The target is a DUF6916 domain-containing protein from Pseudomonadota.

Target sequence: MELLTLEHFAAHVNETYSAQLNDNEVPFVLVEARALSTRPQQGERAAFSLLFRNGSSFLFPQQIYMMRHDSIGEVGIFLVPVAREREGFLYQAIFN

Starting minibinder sequence: SEEEERRDLRAAKSAIRALIKQNLFLAPVFLFKAARRSPAGREALRRILVEHGGLSEDAADRVVAVLLRRYDRRGEGDDIESMRRFLAGVANQ

Backbone model:
Amino acid sequence: MELLTLEHFAAHVNETYSAQLNDNEVPFVLVEARALSTRPQQGERAAFSLLFRNGSSFLFPQQIYMMRHDSIGEVGIFLVPVAREREGFLYQAIFN
Amino acid sequence: SEEEERRDLRAAKSAIRALIKQNLFLAPVFLFKAARRSPAGREALRRILVEHGGLSEDAADRVVAVLLRRYDRRGEGDDIESMRRFLAGVANQ
């Protein structure tokens, strides 16, 4: 599968995706997968966004993280921190 | 054509990801705003895509054009956060 779609993620909300960082894994829990209702051109993938949560007090920088989950294998995903919560931080990935 | 646009979007993804890996993501975001306002901004964006994004001169020209065209179709206006989100989305496309 070369093109990721919302369907790859929608059934896996509340599941943990592992970001590979050198010798470590960092857990990111998928907490939301949402269609972005824009005006897609014919034949284009519908845009969507994902929100991930990590509970660490450390703010992971915006970066391409190599994310692993059984549903997608291993894929580089650009995450951007977008909010602080009492339980860590939220990170957004946008797929156009 | 749709095939040409798809090719150019793949090149855009590659170039934006290269910039992200160099910790330069904010440069194309601000230069994209400048590119929408002036030819000088358009040239500056093209140049970082060549110099830091790994694109040829011709590919960079096509990538600037495709990004401006697709952003205009979104109707989102001129605010920097919308442009950041758009370019972040290009990086995952």

All structures and binding outcomes here are computed predictions rather than measurements.

## Variant 1

Ala34Arg+Arg85Asp+Gln93Glu in the binder leaves predicted binding essentially as it was. Position 34, in helix 2, makes no stable target contact with either side chain. Asp85, in helix 5, rests against target Ile94 as the arginine does, and terminal residue 93 still only grazes target Leu3, Arg45 and Asn96. The starting design remains the parent sequence.

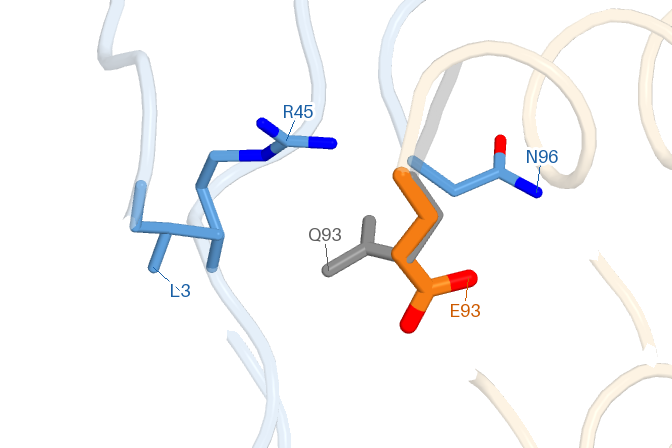
Gln93Glu, with the old side chain in gray, the new one in orange, and target Leu3, Arg45 and Asn96 in blue. Throughout, dashed lines are the polar contacts of just the one model drawn; the discussion ignores those that don't recur across predictions.

## Variant 2

Versus the parent sequence, Arg74Met is predicted to bind worse. Arg74, in helix 4, lightly touches Asn96, the target's last residue, whereas methionine makes no lasting contact. A positive charge may be useful near this chain end, although so faint a contact is weak evidence. The substitution is dropped.

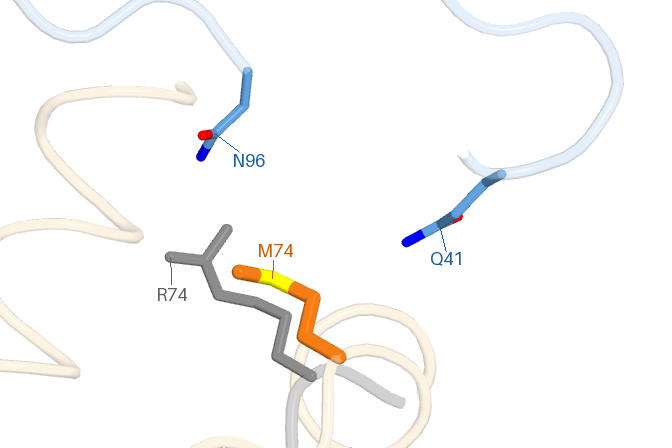
Arg74Met with target Gln41 and Asn96.

## Variant 3

Ala27Asp+Gly89Ala+Asn92Ser yields a binder expected to grip the target far less firmly than the parent sequence, and is discarded. The variant cannot be placed reliably on the target. In the parent, Asn92 of helix 5 hydrogen-bonds to the backbone of target strand residues Phe78 and Ile94 and lies against Phe78 and Phe95. Serine may be too short to bridge these strands. However, binder Gly89 also gains a methyl group close to the target, and Ala27, outside the interface, gains a charge, so the cause is not isolated.

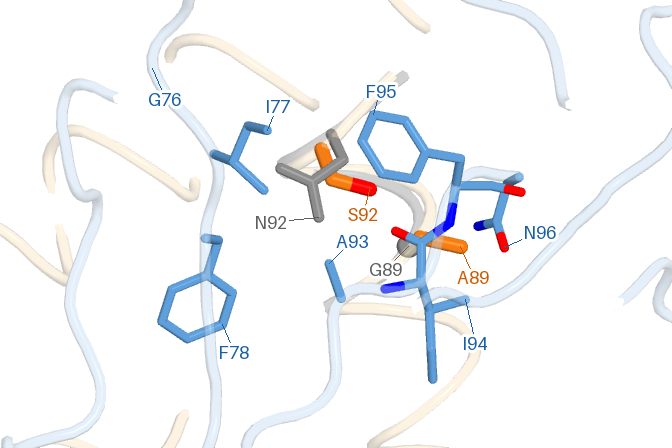
Asn92Ser and Gly89Ala overlaid on the parent pose, with target residues including Phe78, Ile94, Phe95 and Asn96.

## Variant 4

Ile20Asn+Phe25Ile+Arg70Leu appears to leave predicted affinity far lower, and is not kept. No dependable complex emerges. In the parent, Ile20 of helix 1 covers target Ile64 and Phe78, Phe25 of helix 2 also meets Phe78, and Arg70 of helix 4 forms a salt bridge with target Glu44. A polar asparagine and the loss of an aromatic ring plausibly suit this hydrophobic patch poorly, though the effects cannot be separated.

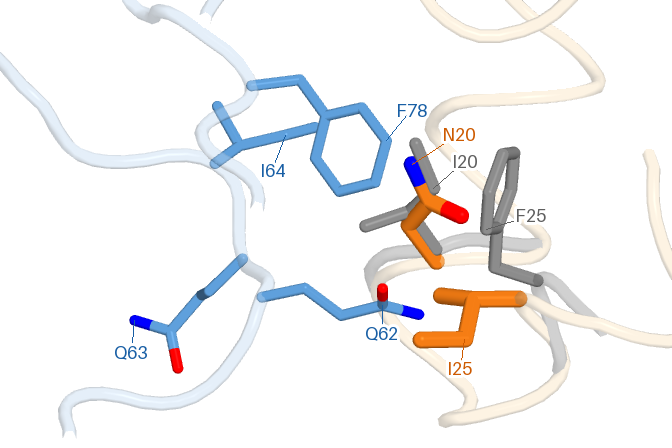
Ile20Asn and Phe25Ile overlaid on the parent pose, with target Gln62, Gln63, Ile64 and Phe78.

## Variant 5

With Arg17Lys+Arg73Glu+Arg84Asp, the modelled binder is much looser than the parent sequence, which is retained. Its position on the target is uncertain. In the parent, Arg17 of helix 1 lies along target Ile64 and hydrogen-bonds to the backbone of target Gly76, a geometry lysine may not reproduce. Binder Arg73 and Arg84 only skim the target, but reversing both charges could alter the electrostatics or the binder's own fold.

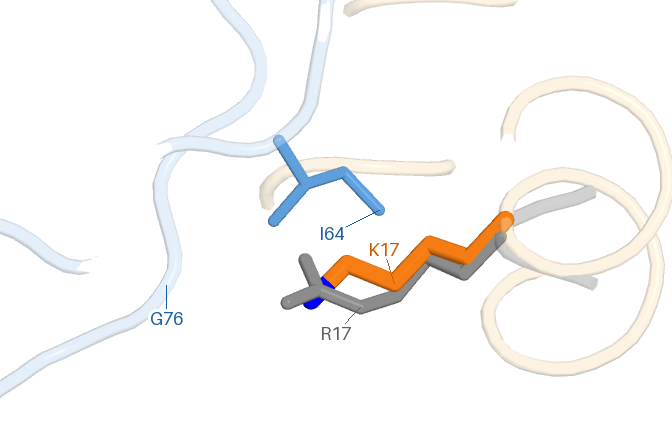
Arg17Lys overlaid on the parent pose, with target Ile64 and Gly76.

## Variant 6

Arg73Phe reduces predicted binding and is set aside. Arg73, in helix 4, brushes target Gln41 and Glu44, while phenylalanine keeps only the touch on Gln41. Elsewhere, binder Lys21 loses its contact with target Ile64, and binder Ala91 with target Phe78. An aromatic ring at this polar edge may shift how the binder sits.

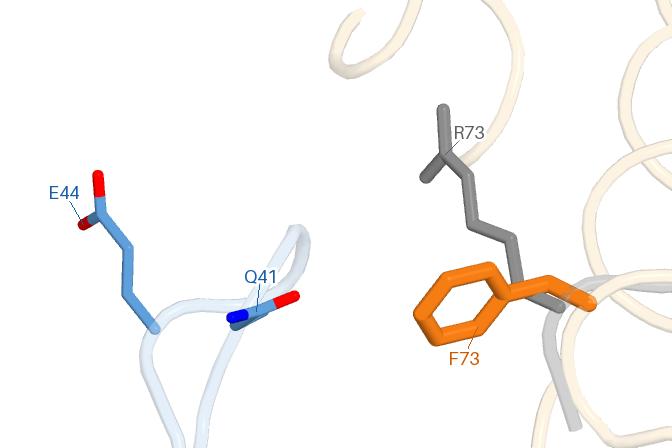
Arg73Phe with target Gln41 and Glu44.

## Variant 7

Relative to the parent sequence, Val90Ala is computed to bind far worse, and is dropped. Both side chains only graze target Asn96. Yet binder Ala91 leaves target Phe78, and new hydrogen bonds involving backbone atoms link binder Asn92 to target Arg45 and binder Gln93 to target Leu4. Valine may therefore act indirectly, by positioning the end of helix 5.

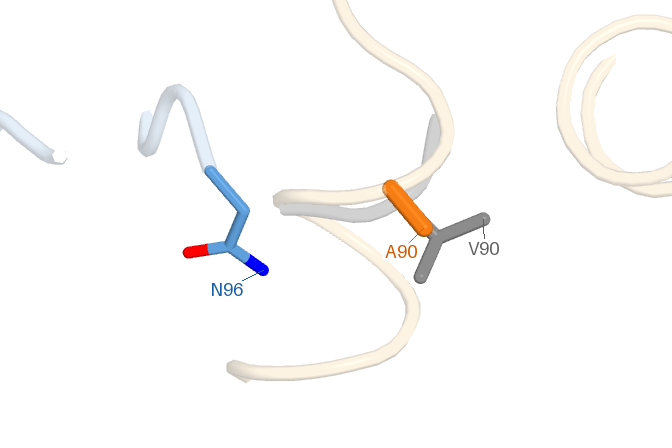
Val90Ala with target Asn96.

## Variant 8

Asn92Leu yields a binder predicted to hold the target much less firmly than the parent sequence, and is rejected. No reliable binding mode is found. Leucine is similar in size to asparagine but lacks the amide that can both donate and accept hydrogen bonds. This single substitution suggests that bonding to the backbone of target Phe78 and Ile94 matters more than filling the space.

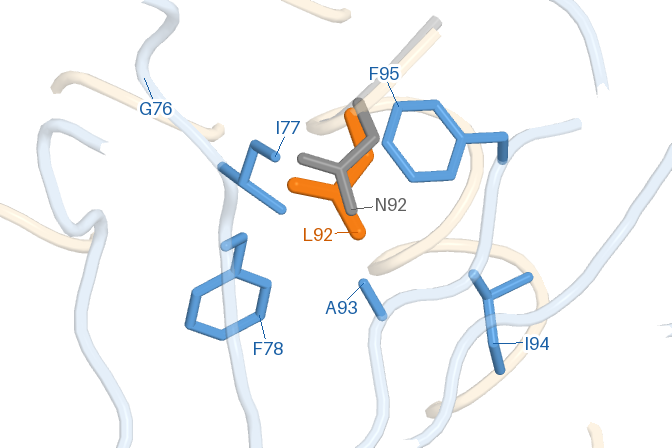
Asn92Leu overlaid on the parent pose, with target Gly76 to Phe78 and Ala93 to Phe95.

## Variant 9

Ile80Glu+Gly89Ala+Gln93Asp appears to leave computed affinity much lower, and is not carried forward. The complex is poorly defined. In the parent, Ile80 makes no stable target contact, while Gly89 and Gln93 sit lightly against the target's C-terminal end. Gly89Ala is shared with variant 3, which raises the possibility of crowding, but the added acids may also contribute.

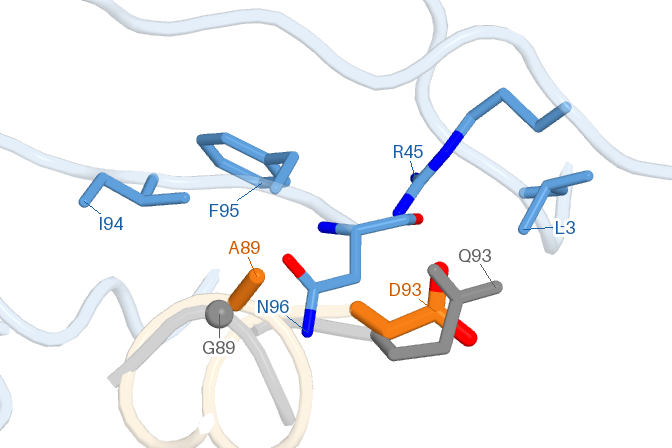
Gln93Asp and Gly89Ala overlaid on the parent pose, with target Leu3, Arg45 and Ile94 to Asn96.

## Variant 10

Arg85Asp boosts predicted binding, and this variant becomes the parent sequence. Both side chains rest against target Ile94, so the contacts do not explain the gain. The same substitution brings no net benefit in variant 1, which suggests that Ala34Arg, Gln93Glu or both offset it there.

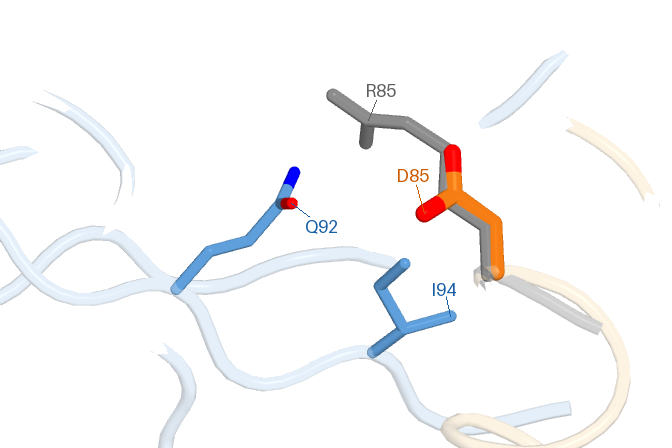
Arg85Asp with target Gln92 and Ile94.

## Variant 11

Versus the new parent sequence, Ile20Leu+Phe25Met+Asn92Gly is predicted to bind far worse, and is discarded. It has no trustworthy placement on the target. All three original residues touch target Phe78. Positions 20 and 25 stay hydrophobic but change shape, while glycine removes the amide at 92. That loss could suffice, judging from variant 8, but is not isolated here.

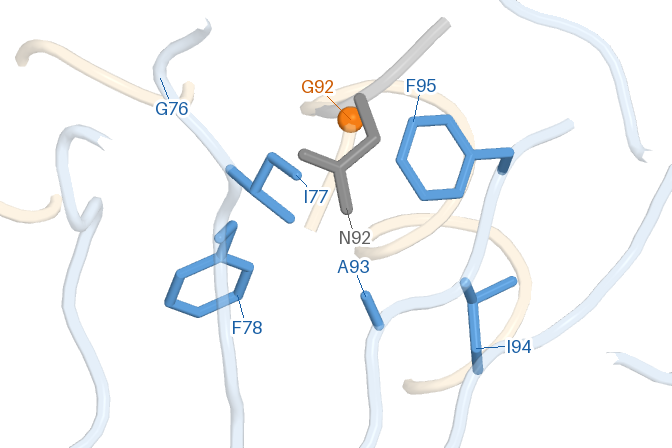
Asn92Gly overlaid on the parent pose, with target Gly76 to Phe78 and Ala93 to Phe95.

## Variant 12

Leu26Thr+Pro28Ala+Arg70Asn yields a binder expected to grip the target more firmly, and it becomes the parent sequence. In helix 2, Thr26 hydrogen-bonds to target Gln62, where leucine makes no stable contact. Position 28 stays off the interface, though replacing proline may regularize the helix. Asn70 gives up the arginine's packing and salt bridge with target Glu44, so that pairing seems dispensable in this setting. No single substitution can be credited.

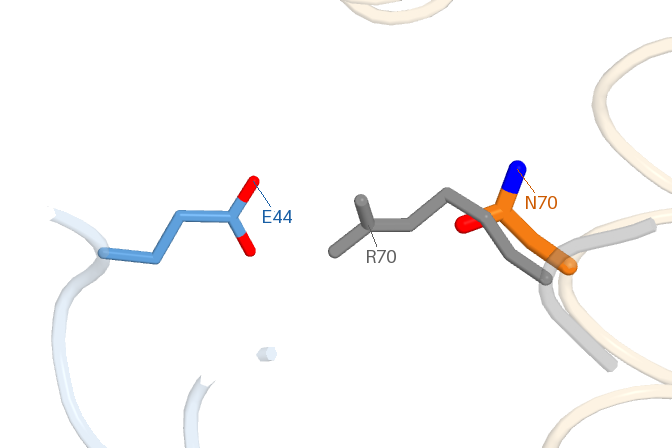
Arg70Asn with target Glu44.

## Variant 13

Gly89Ala appears to leave predicted affinity far lower, and is not kept. In the current parent, Gly89 forms a main-chain hydrogen bond with the backbone of target Asn96. Alanine instead presses against target Ile94 and Asn96. Binder Phe86 also loses its backbone hydrogen bond to Asn96, and binder Lys21 parts from target Ile64. Even a methyl group probably holds helix 5 too far from the target.

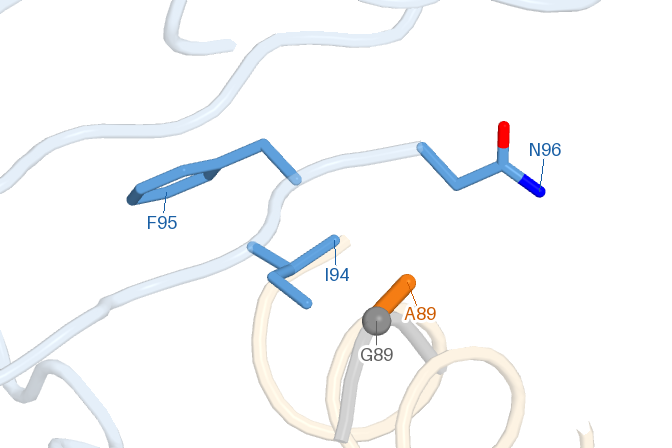
Gly89Ala with target Ile94, Phe95 and Asn96.

## Variant 14

With Arg17His+Asp85Ile+Asn92Leu, the modelled binder is far looser than the parent sequence, which stands. No credible docking arrangement results. Histidine may lack the reach of Arg17 toward target Gly76, and isoleucine replaces the favorable aspartate beside target Ile94. Asn92Leu, already damaging alone, is a likely contributor.

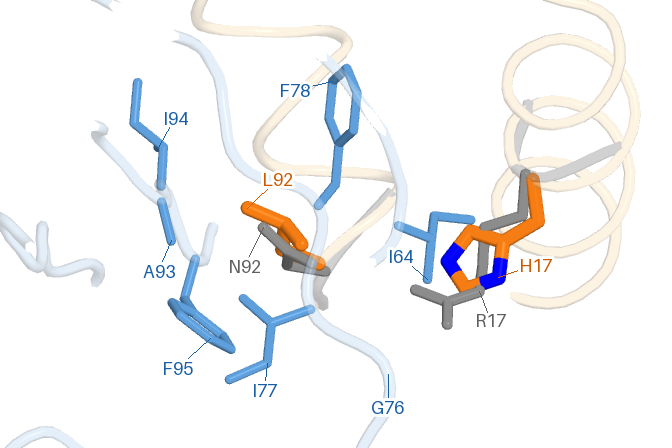
Asn92Leu and Arg17His overlaid on the parent pose, with target residues including Ile64, Gly76, Phe78 and Ile94.

## Variant 15

Arg73Lys+Asn92Gln+Gln93Met sharply reduces predicted binding and is dropped. The binding mode is unresolved. Glutamine keeps an amide at 92, but its extra methylene may misalign that group with the target backbone. Binder Gln93, which lies against target Asn96 in this parent, and Arg73, which skims target Gln41, also change, so this reading is tentative.

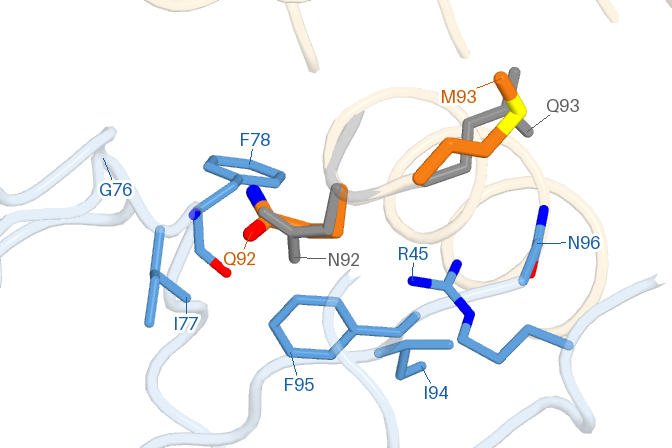
Asn92Gln and Gln93Met overlaid on the parent pose, with target residues including Arg45, Phe78, Ile94 and Asn96.

## Variant 16

Compared with the parent sequence, Gln93Asp is computed to bind far worse, and is rejected. Aspartate trades the contact with target Asn96 for a salt bridge with target Arg45, and the main-chain hydrogen bond between binder Gly89 and Asn96 disappears. The new ion pair may draw the binder's tail out of a more useful arrangement.

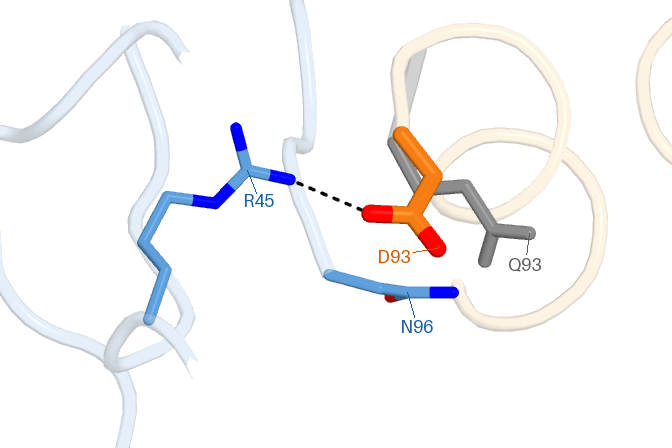
Gln93Asp with target Arg45 and Asn96.

## Variant 17

Arg17Ala+Lys21Glu+Arg73Pro yields a binder predicted to hold the target less firmly than the parent sequence, and is set aside. Ala17 and Glu21 only brush target Ile64, which the long arginine and lysine chains cover, and the hydrogen bond to target Gly76 is gone. Pro73 loses the light touch on target Gln41, and binder Gly89 its bond to target Asn96. Reduced coverage of Ile64 is one plausible cause, and proline may also distort helix 4.

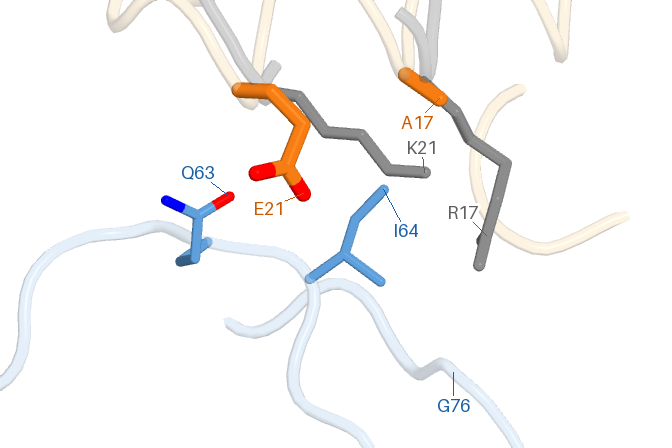
Arg17Ala and Lys21Glu with target Gln63, Ile64 and Gly76.

## Variant 18

Ala88Tyr appears to leave modelled affinity much lower, and is discarded. The binder no longer settles convincingly on the target. Ala88, in helix 5, sits directly against target Phe78, where there is probably room for a methyl group but not a phenol ring.

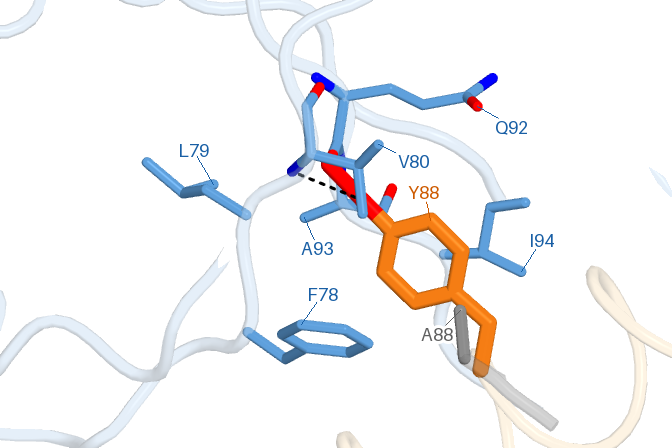
Ala88Tyr overlaid on the parent pose, with target Phe78 to Val80 and Gln92 to Ile94.

## Variant 19

With Lys21Ala+Asp85Asn+Asn92Leu, the binder is predicted to be far looser than the parent sequence, which is retained. The variant adopts a different pose. Ala21 loses target Ile64, and Asn85 meets target Met66 instead of Ile94. Leu92 lies against target Met1, Leu3 and Leu4, with a backbone hydrogen bond to target Arg45. The relocation is consistent with Asn92 anchoring the original pose, though the other substitutions may contribute.

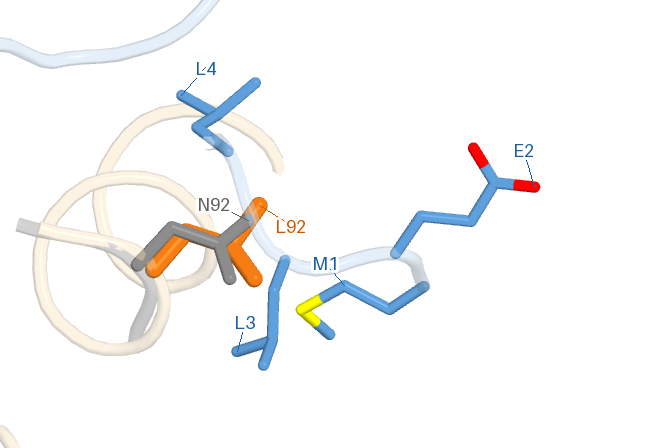
Asn92Leu with the parent binder overlaid on the new pose, beside target Met1, Glu2, Leu3 and Leu4.

## Final design and target preferences

The best design is variant 12, which carries Leu26Thr+Pro28Ala+Arg70Asn+Arg85Asp and is predicted to bind far better than the starting design, with a confidently modelled interface.

Final sequence: SEEEERRDLRAAKSAIRALIKQNLFTAAVFLFKAARRSPAGREALRRILVEHGGLSEDAADRVVAVLLRNYDRRGEGDDIESMRDFLAGVANQ

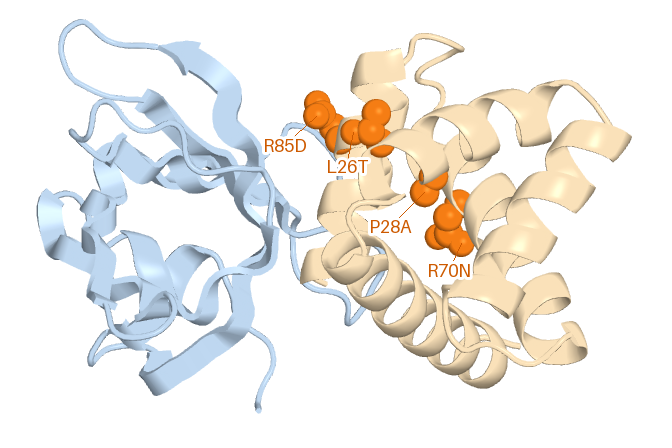
The final complex, with the target in pale blue, the binder in pale orange, and side chains that differ from the start as orange spheres.

The predictions favor a binder whose helix 5 lies close against target Phe78 and Ile94 to Asn96. This calls for asparagine at 92 to hydrogen-bond with the target backbone, glycine at 89, and small side chains against Phe78, as Ala88 and Ala91 provide. The backbones of binder Phe86 and Gly89 bond to target Asn96, with Val90 and Gln93 apparently supporting the arrangement. Aspartate is preferred to arginine at 85.

On helices 1 and 2, the favored design keeps hydrophobic Ile20 and Phe25 against target Phe78, and the long Arg17 and Lys21 side chains over target Ile64. It also places polar Thr26 beside target Gln62. The evidence for these positions comes only from combined substitutions.

The predictions disfavor replacing binder Asn92, adding bulk at 88 or 89, shrinking Val90, and putting hydrophobic residues in place of Arg73 or Arg74. Salt bridges are a poor guide here: the best design does without the one to target Glu44, while the one from binder Asp93 to target Arg45 accompanies a large loss in predicted binding.